A phenylalanine on a loop of ribokinase, ringed by side chains from the binder, was the landmark of this site. Beside it ran a largely hydrophobic stretch of strands, which an 83-residue minibinder covered with its first and fourth helices.

Target sequence: MNVCVVGAANIDLISYVPRLPRIGETLHGSSFQMGYGGKGANQAVMAAKLGARVTMVCKLGQDVFGEGTLENFREHGVDTTHVTFTEYAFSGVAPIAVDPEGRNAIIIVTGANDLLSLDDLERARPAIAASDVVVCQLELPVETTLAALRIAREESVRTIFNPAPAREELPEELYRLSDVICPNEPETELLTGMPAGQEAARQLLARGAGSVVLTLGDRGCLVVDGEGATHVPVEQVRAVDTTGAGDAFVGALATFLAAGRSLVDAAERANAVAALSVQGRGTQTSFPSGAQLPADFR

Starting binder: GRRRRKSRREQALEEAYEKAMTILLDYLAEIEEGGDIDPEDVDEVFDKVDLPSEEYREAIERGELTNFEALAHFAALIAEELR

Here is the predicted structure of the unmutated complex.
């Protein structure tokens, strides 16, 4: 089962604060943490931990962060042939504030991620063509994401598009290039102008997406295609840290679709993976391995 | 032992990181209200530590980085040095 991820990799700079800052307020963090992040990187690492053969396609700065990110991919067994470097920008960085209730505020400084070029994507075409699925998000320039999805469609490779972080508008072509679009509730509401649910998902289908997997947090997800809607529930668990749960879900969904599972079966397994991830701290550090899943979900 | 005294350099790095993250977080709070990062605050962070800052200053002057972007990347350098 071969998964290709085209997306961003960042260094997360996390400060734990007594509350999220207000205008004019100076706050002191109680501690800080540095970690590997970026939705593309997270989804690639999640898929690799489930046993997928994962190729990452991204651009890093020629800096200590790019070197560390490359090594982190390699430590997880991610194929880094198409992880390339630029001297014209620093690696991506995401400052994050987290309050005692686990709410956060994030800014992404995209850096080198913005320099992943069309030429880089063409060089990655053989790896894309050899994949069972290609996964993209919204942390690269939209034209770069369009190009990656176009290549996947030209090579007849199934596409999964995670429209995250949330945006109000996307080129209509992105929907048509998405065999599976996988938003959460806020993303769905912004894209459709409707409450998240079956009707909003049907709008995404009407715009050209092949199917929709709408994540619903602790209520699981909603799978919608031309034949109807299926609610896929998830077992309630005691959440410790929900950071990265969306990326765990998408990485798992990609893995199980690449393994040949039906969309509903893959979504059910992705629910279980995400439920395990919320029981641990951190993003990638909370991601389970395949061995931690129930035997019938492996 | 487990406990060792922080060097003056390590203290400076921690203080610079805390200040950088405070500035970045204050920017988050102010961005919707039209706030901006004070370049003098960024220079103060650059001056607190012995990490190379000239590349960031030059990038800001050339318009290749905003003050926010430069500070975020510099904060990452401080964090890496503290690991």
């Amino acid at each position: 089962m071969n998964v290709c991820v085209v997306g961003a990799a960042n260094i997360d700079l996390i400060s734990y604060v007594p509350r999220l800052p207000r205008i004019g307020e100076t706050l002191h963090g109680s501690s800080f943490q540095m970690g590997y992040g970026g939705k593309g990187a997270n989804q690639a690492v999640m898929a690799a931990k489930l046993g997928a053969r994962v190729t990452m396609v991204c651009k890093l700065g020629q800096d200590v962060f790019g070197e560390g990110t490359l090594e982190n991919f390699r430590e997880h067994g991610v194929d880094t042939t198409h992880v390339t470097f630029t001297e014209y920008a620093f690696s991506g960085v995401a400052p994050i504030a987290v309050d005692p209730e686990g709410r956060n505020a994030i800014i992404i400084v995209t850096g080198a991620n913005d320099l992943l070029s069309l030429d880089d994507l063409e060089r990655a075409r053989p790896a894309i063509a050899a994949s069972d699925v290609v996964v993209c998000q919204l942390e690269l320039p939209v034209e770069t994401t369009l190009a990656a999805l176009r290549i996947a469609r030209e090579e007849s490779v199934r596409t999964i598009f995670n429209p995250a972080p949330a945006r109000e508008e996307l080129p209509e072509e992105l929907y048509r290039l998405s065999d599976v679009i996988c938003p959460n509730e806020p993303e769905t509401e912004l894209l459709t102008g409707m409450p998240a649910g079956q009707e909003a998902a049907r709008q995404l289908l009407a715009r050209g997406a092949g199917s929709v997997v709408l994540t619903l947090g602790d209520r699981g997800c909603l799978v919608v295609d031309g034949e109807g809607a299926t609610h896929v529930p998830v077992e309630q668990v005691r959440a410790v840290d929900t950071t990265g749960a969306g990326d765990a879900f998408v990485g798992a969904l990609a893995t199980f679709l690449a393994a040949g599972r039906s969309l509903v079966d893959a979504a059910e397994r992705a629910n279980a993976v995400a439920a395990l991830s919320v029981q641990g701290r951190g993003t990638q550090t909370s991601f389970p391995s395949g061995a931690q899943l129930p035997a019938d979900f492996r | 032992g487990r406990r060792r005294r922080k060097s003056r350099r390590e203290q400076a790095l921690e203080e610079a990181y805390e200040k950088a993250m405070t500035i970045l977080l204050d920017y988050l709070a102010e961005i919707e209200e039209g706030g901006d990062i004070d370049p003098e605050d960024v220079d103060e962070v650059f001056d607190k530590v012995d990490l190379p800052s000239e590349e960031y200053r030059e990038a800001i002057e050339r318009g290749e980085l905003t003050n926010f972007e430069a500070l975020a990347h510099f904060a990452a350098l401080i964090a890496e040095e503290l690991r």

All structures and binding effects here were model predictions, and experiments might show something different. Each candidate was compared with the working design, meaning the best one up to that point.

The first candidate carried Y56->F in helix 3, where the tyrosine lay against that loop phenylalanine, target F90. The predicted outcome was a loss of affinity. No reliable pose emerged, so the contacts could not explain why removing the hydroxyl mattered.

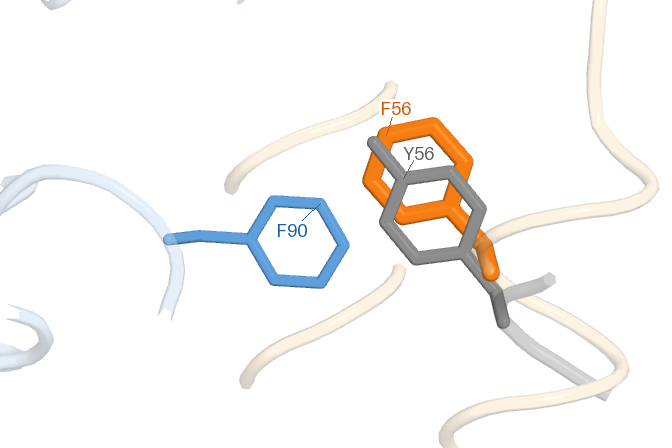
Y56->F beside target F90, with the old side chain gray, the new one orange and the target's residues blue. Each close-up shows one of several predicted models, with close polar atoms joined by dashes; the discussion ignores those that don't recur across predictions.

A76->Y replaced a helix 4 alanine that touched target L13 and F65. It was flagged for a possible large affinity loss. The model could not place this binder with confidence, perhaps because the ring needed far more room than the methyl group had occupied.

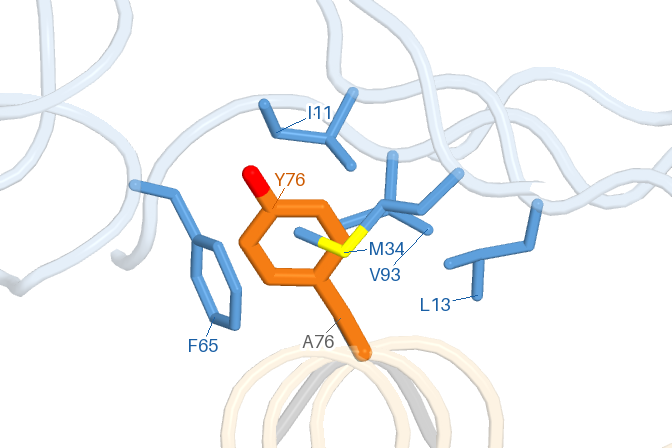
A76->Y laid onto the earlier design's pose, with target I11, L13, M34, F65 and V93.

L25->F changed a helix 1 leucine that rested on target A97. When it was modeled, the complex was stabilized, and this became the working design. The ring kept A97 and also reached target P21, L27, P95, I96, A105 and I107. It probably filled a hydrophobic pocket that leucine had left partly empty, outweighing the loss of binder E18's hydrogen bond and packing with target H28.

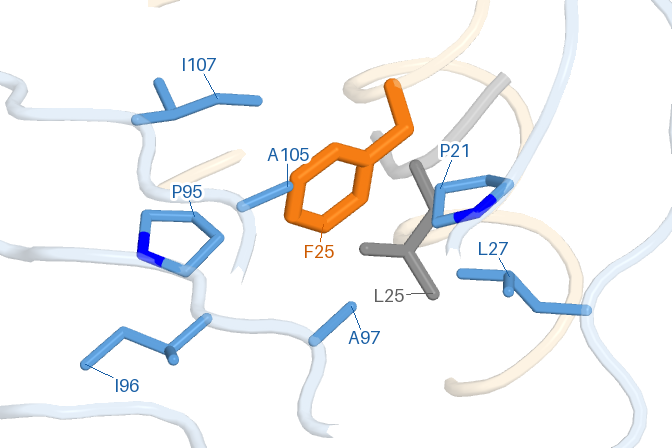
L25->F among target P21, L27, P95, I96, A97, A105 and I107.

Next door, L24->Y altered a leucine in contact with target P95. In the model, it appeared to leave the binder worse at binding. The tyrosine kept P95, touched target I107 and hydrogen-bonded to its backbone. However, binder F25 lost I107, and binder T22 lost its hydrogen bond to the backbone of target L27, so the new contacts seem to have displaced better ones.

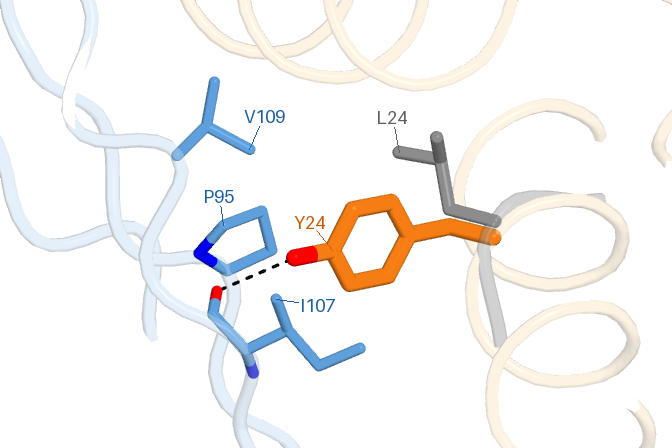
L24->Y near target P95, I107 and V109.

A76->N put an amide in place of the alanine, which in the working design touched target L13, F65 and V93. This interface was predicted to bind far worse. There was no trustworthy pose to inspect, but asparagine is both larger and more polar than alanine, a likely mismatch for a tight, greasy spot.

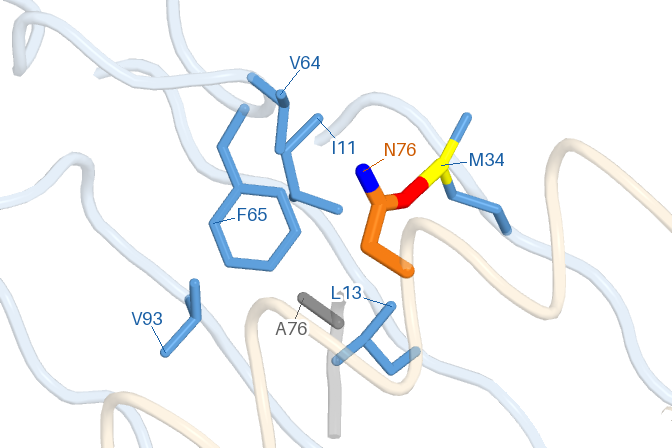
A76->N with target I11, L13, M34, V64, F65 and V93.

E69->V exchanged a helix 4 glutamate that leaned on target V109. The binder bearing it was expected to stick far less well than the working design. Its placement was uncertain, leaving the cause open. Valine branches at the beta carbon and tends to suit helices less well than glutamate, which may have contributed.

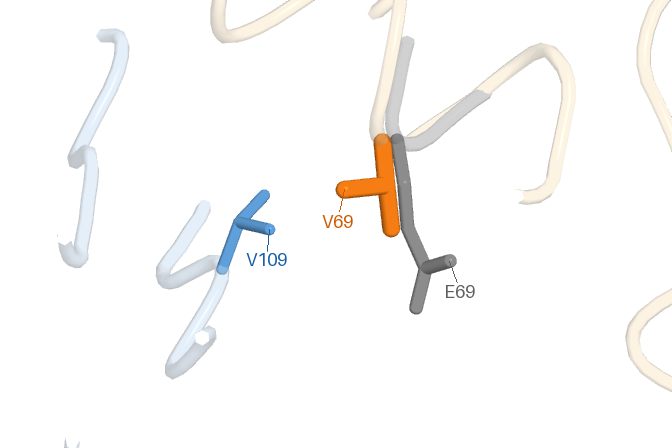
E69->V next to target V109.

Farther along helix 4, E80->L replaced a glutamate lying against target M34 and F65. The predicted outcome was a gain of affinity, and the edit joined F25 in the working design. Leucine held both contacts and added target V64, so it plausibly matched the shape of this nonpolar patch while removing a charge from it. Elsewhere, binder E18 regained its hydrogen bond to target H28, and binder R83 left target M34.

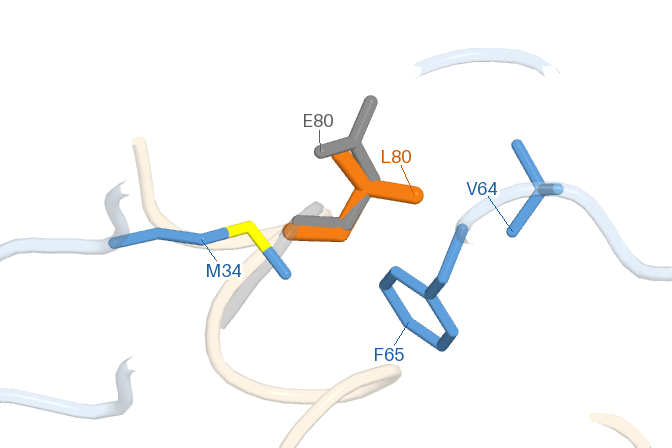
E80->L with target M34, V64 and F65.

E55->L made the same substitution in helix 3, where the glutamate touched target F90. The model flagged a possible affinity loss. Leucine touched F90 too and gained nothing new, so the contacts offered no explanation. The position may be exposed enough to water to prefer a charged side chain.

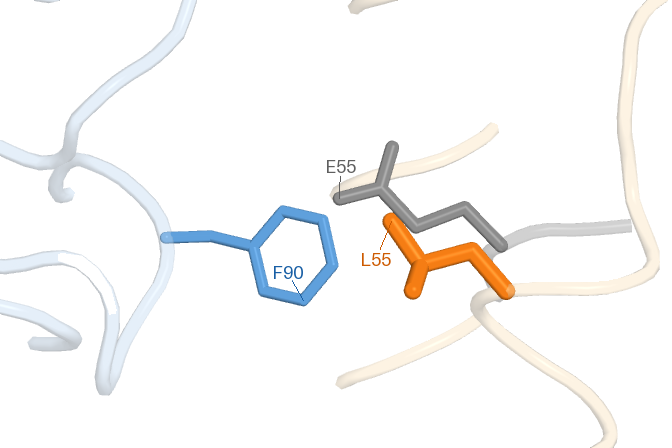
E55->L alongside target F90.

L80->I swapped the leucine on target M34, V64 and F65 for its isomer. Once modeled, the complex was strongly destabilized, although isoleucine met the same residues. Hydrophobicity alone was apparently not enough, and branching closer to the backbone may have spoiled the fit or strained the helix.

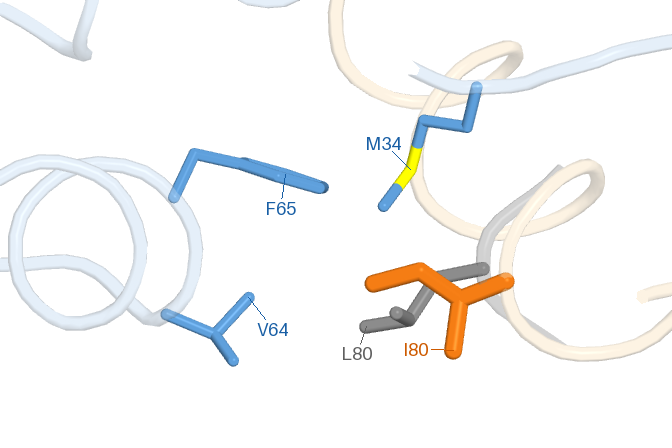
L80->I against target M34, V64 and F65.

H73->R changed a helix 4 histidine that hydrogen-bonded to target D63 and nestled against target F65, F90 and V93. In the model, this left the binder much worse at binding. Arginine retained only F90 and formed no bond to D63 despite its positive charge. The compact ring probably combined packing and hydrogen bonding in a way the long, flexible chain could not.

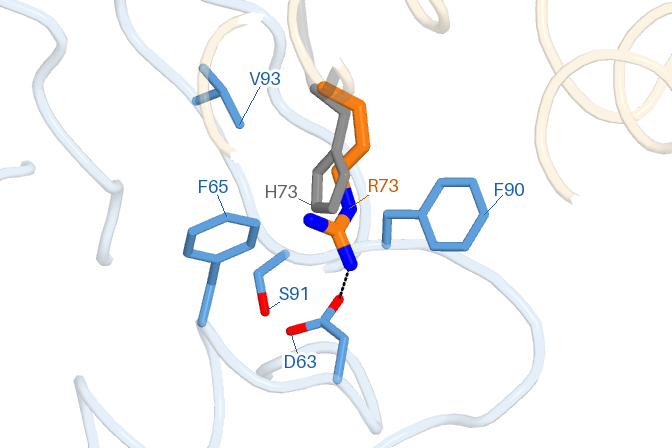
H73->R with target D63, F65, F90, S91 and V93.

F25->W enlarged the ring seated among target P21, L27, P95, I96, A97, A105 and I107. For this candidate, the interface was computed to bind far worse. Tryptophan picked up target I106 but lost L27 and P95. Binder E18 and T22 also lost their hydrogen bonds to the target, and T22 came off target T26, suggesting that an oversized ring pushed helix 1 away from that loop.

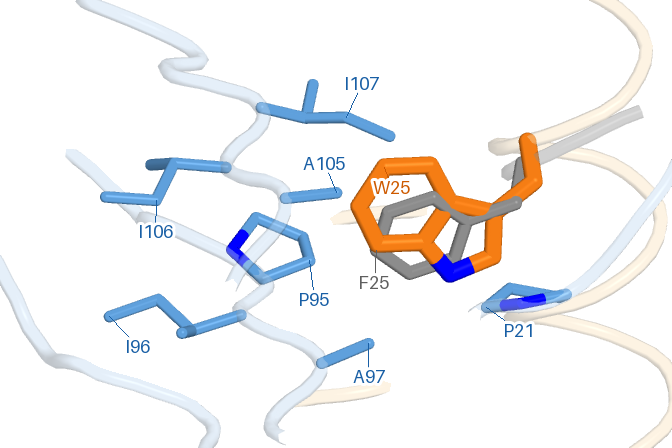
F25->W among target P21, P95, I96, A97, A105, I106 and I107.

A76->L offered a larger aliphatic side chain where alanine met target L13, F65 and V93. The binder carrying it was predicted to hold on much more weakly than the working design. Leucine kept those neighbors and added target I11, while binder Y17 gained target L13 and a hydrogen bond to target S15, and binder A79 reached target M34. The added contacts did not explain the result, but crowding would fit leucine, asparagine and tyrosine alike.

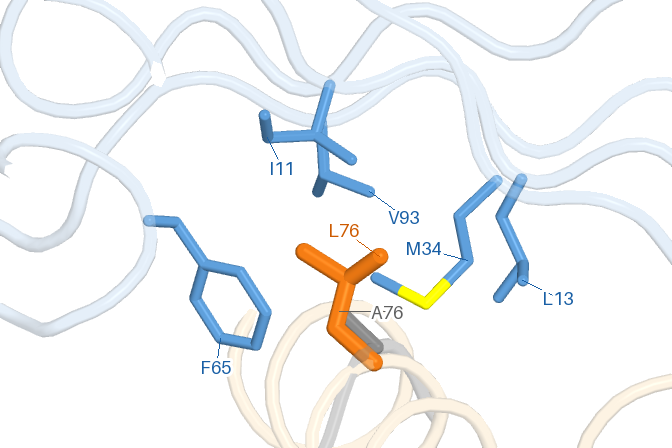
A76->L with target I11, L13, M34, F65 and V93.

A75->W replaced the adjacent alanine, which only grazed target L13. The predicted outcome was a large loss of affinity. Tryptophan lay on target L13 and P95, and binder Y17, M21 and R83 made new contacts with target S15, V17 and F32, respectively. Yet binder M21 lost target P95, binder F25 lost target L27, and binder A76 lost target V93. The indole likely acted as a wedge that loosened the existing packing.

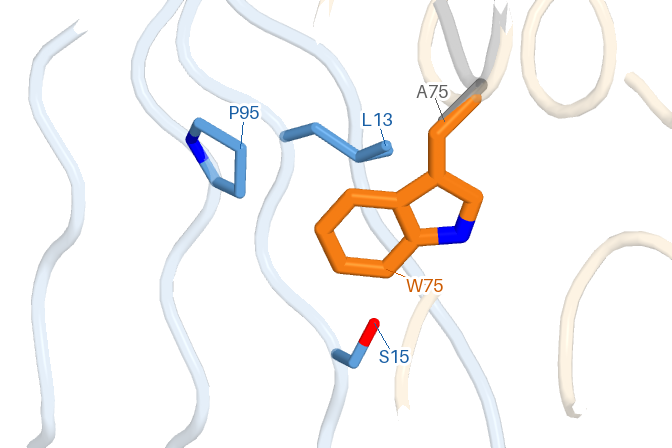
A75->W near target L13, S15 and P95.

Back in helix 1, L28->K changed a leucine resting on target I107. It was flagged for a possible affinity gain and was carried forward with F25 and L80. Lysine still touched I107, while binder A29 lost target I23 and binder H73 lost target V93, none of which accounted for the improvement. One possibility is that lysine's methylene groups preserved the packing while its charged tip faced water.

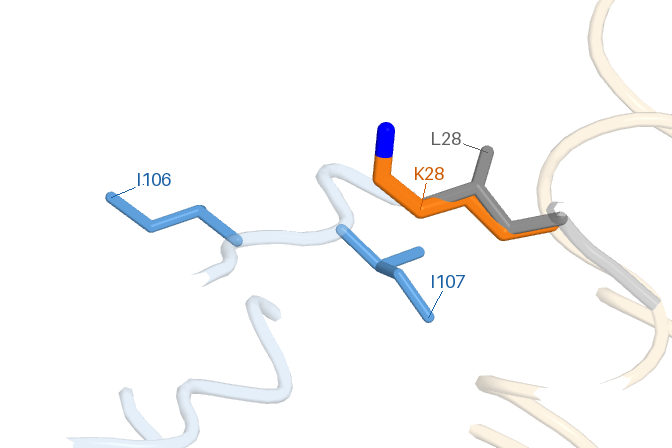
L28->K beside target I106 and I107.

A76->L was then tried with K28 in place, the alanine still touching target L13, F65 and V93. The modeled complex was greatly destabilized. Leucine again added target I11, binder Y17 hydrogen-bonded to target S15, and binder L77 reached target F65. But binder H73 lost its bond to target D63 and binder L80 lost target M34, as might happen if extra bulk shifted helix 4.

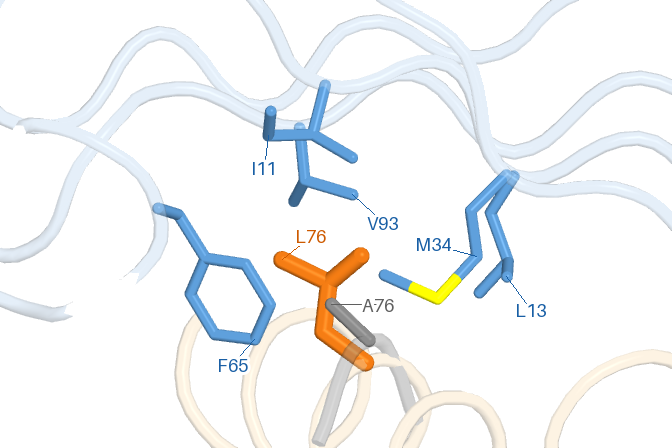
A76->L in the K28 background, with target I11, L13, M34, F65 and V93.

The best design overall combined L25->F, E80->L and L28->K. It was predicted to bind far better than the start, with a confidently modeled interface.

Final binder: GRRRRKSRREQALEEAYEKAMTILFDYKAEIEEGGDIDPEDVDEVFDKVDLPSEEYREAIERGELTNFEALAHFAALIALELR

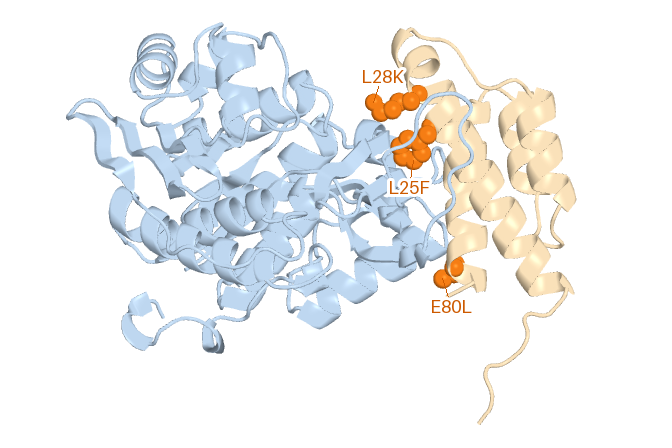
The final complex, with the target pale blue, the binder pale orange and the side chains that differ from the start as orange spheres.

For this target, the predictions favored well-fitted hydrophobic side chains on binder helices 1 and 4. That meant phenylalanine at 25 for the pocket around target P95 and A97, and leucine at 80 for target M34, V64 and F65. They favored small alanines at binder 75 and 76, histidine at 73 between target D63, F65 and F90, and lysine over leucine at 28 beside target I107. Binder L24, E55, Y56 and E69 each outranked the one replacement tried.

They disfavored added bulk at binder 24, 75 or 76, tryptophan at 25, arginine at 73, and the beta-branched residues tried at 69 and 80. Extra contacts were no guarantee of better predicted binding, especially when neighboring residues gave up theirs in exchange.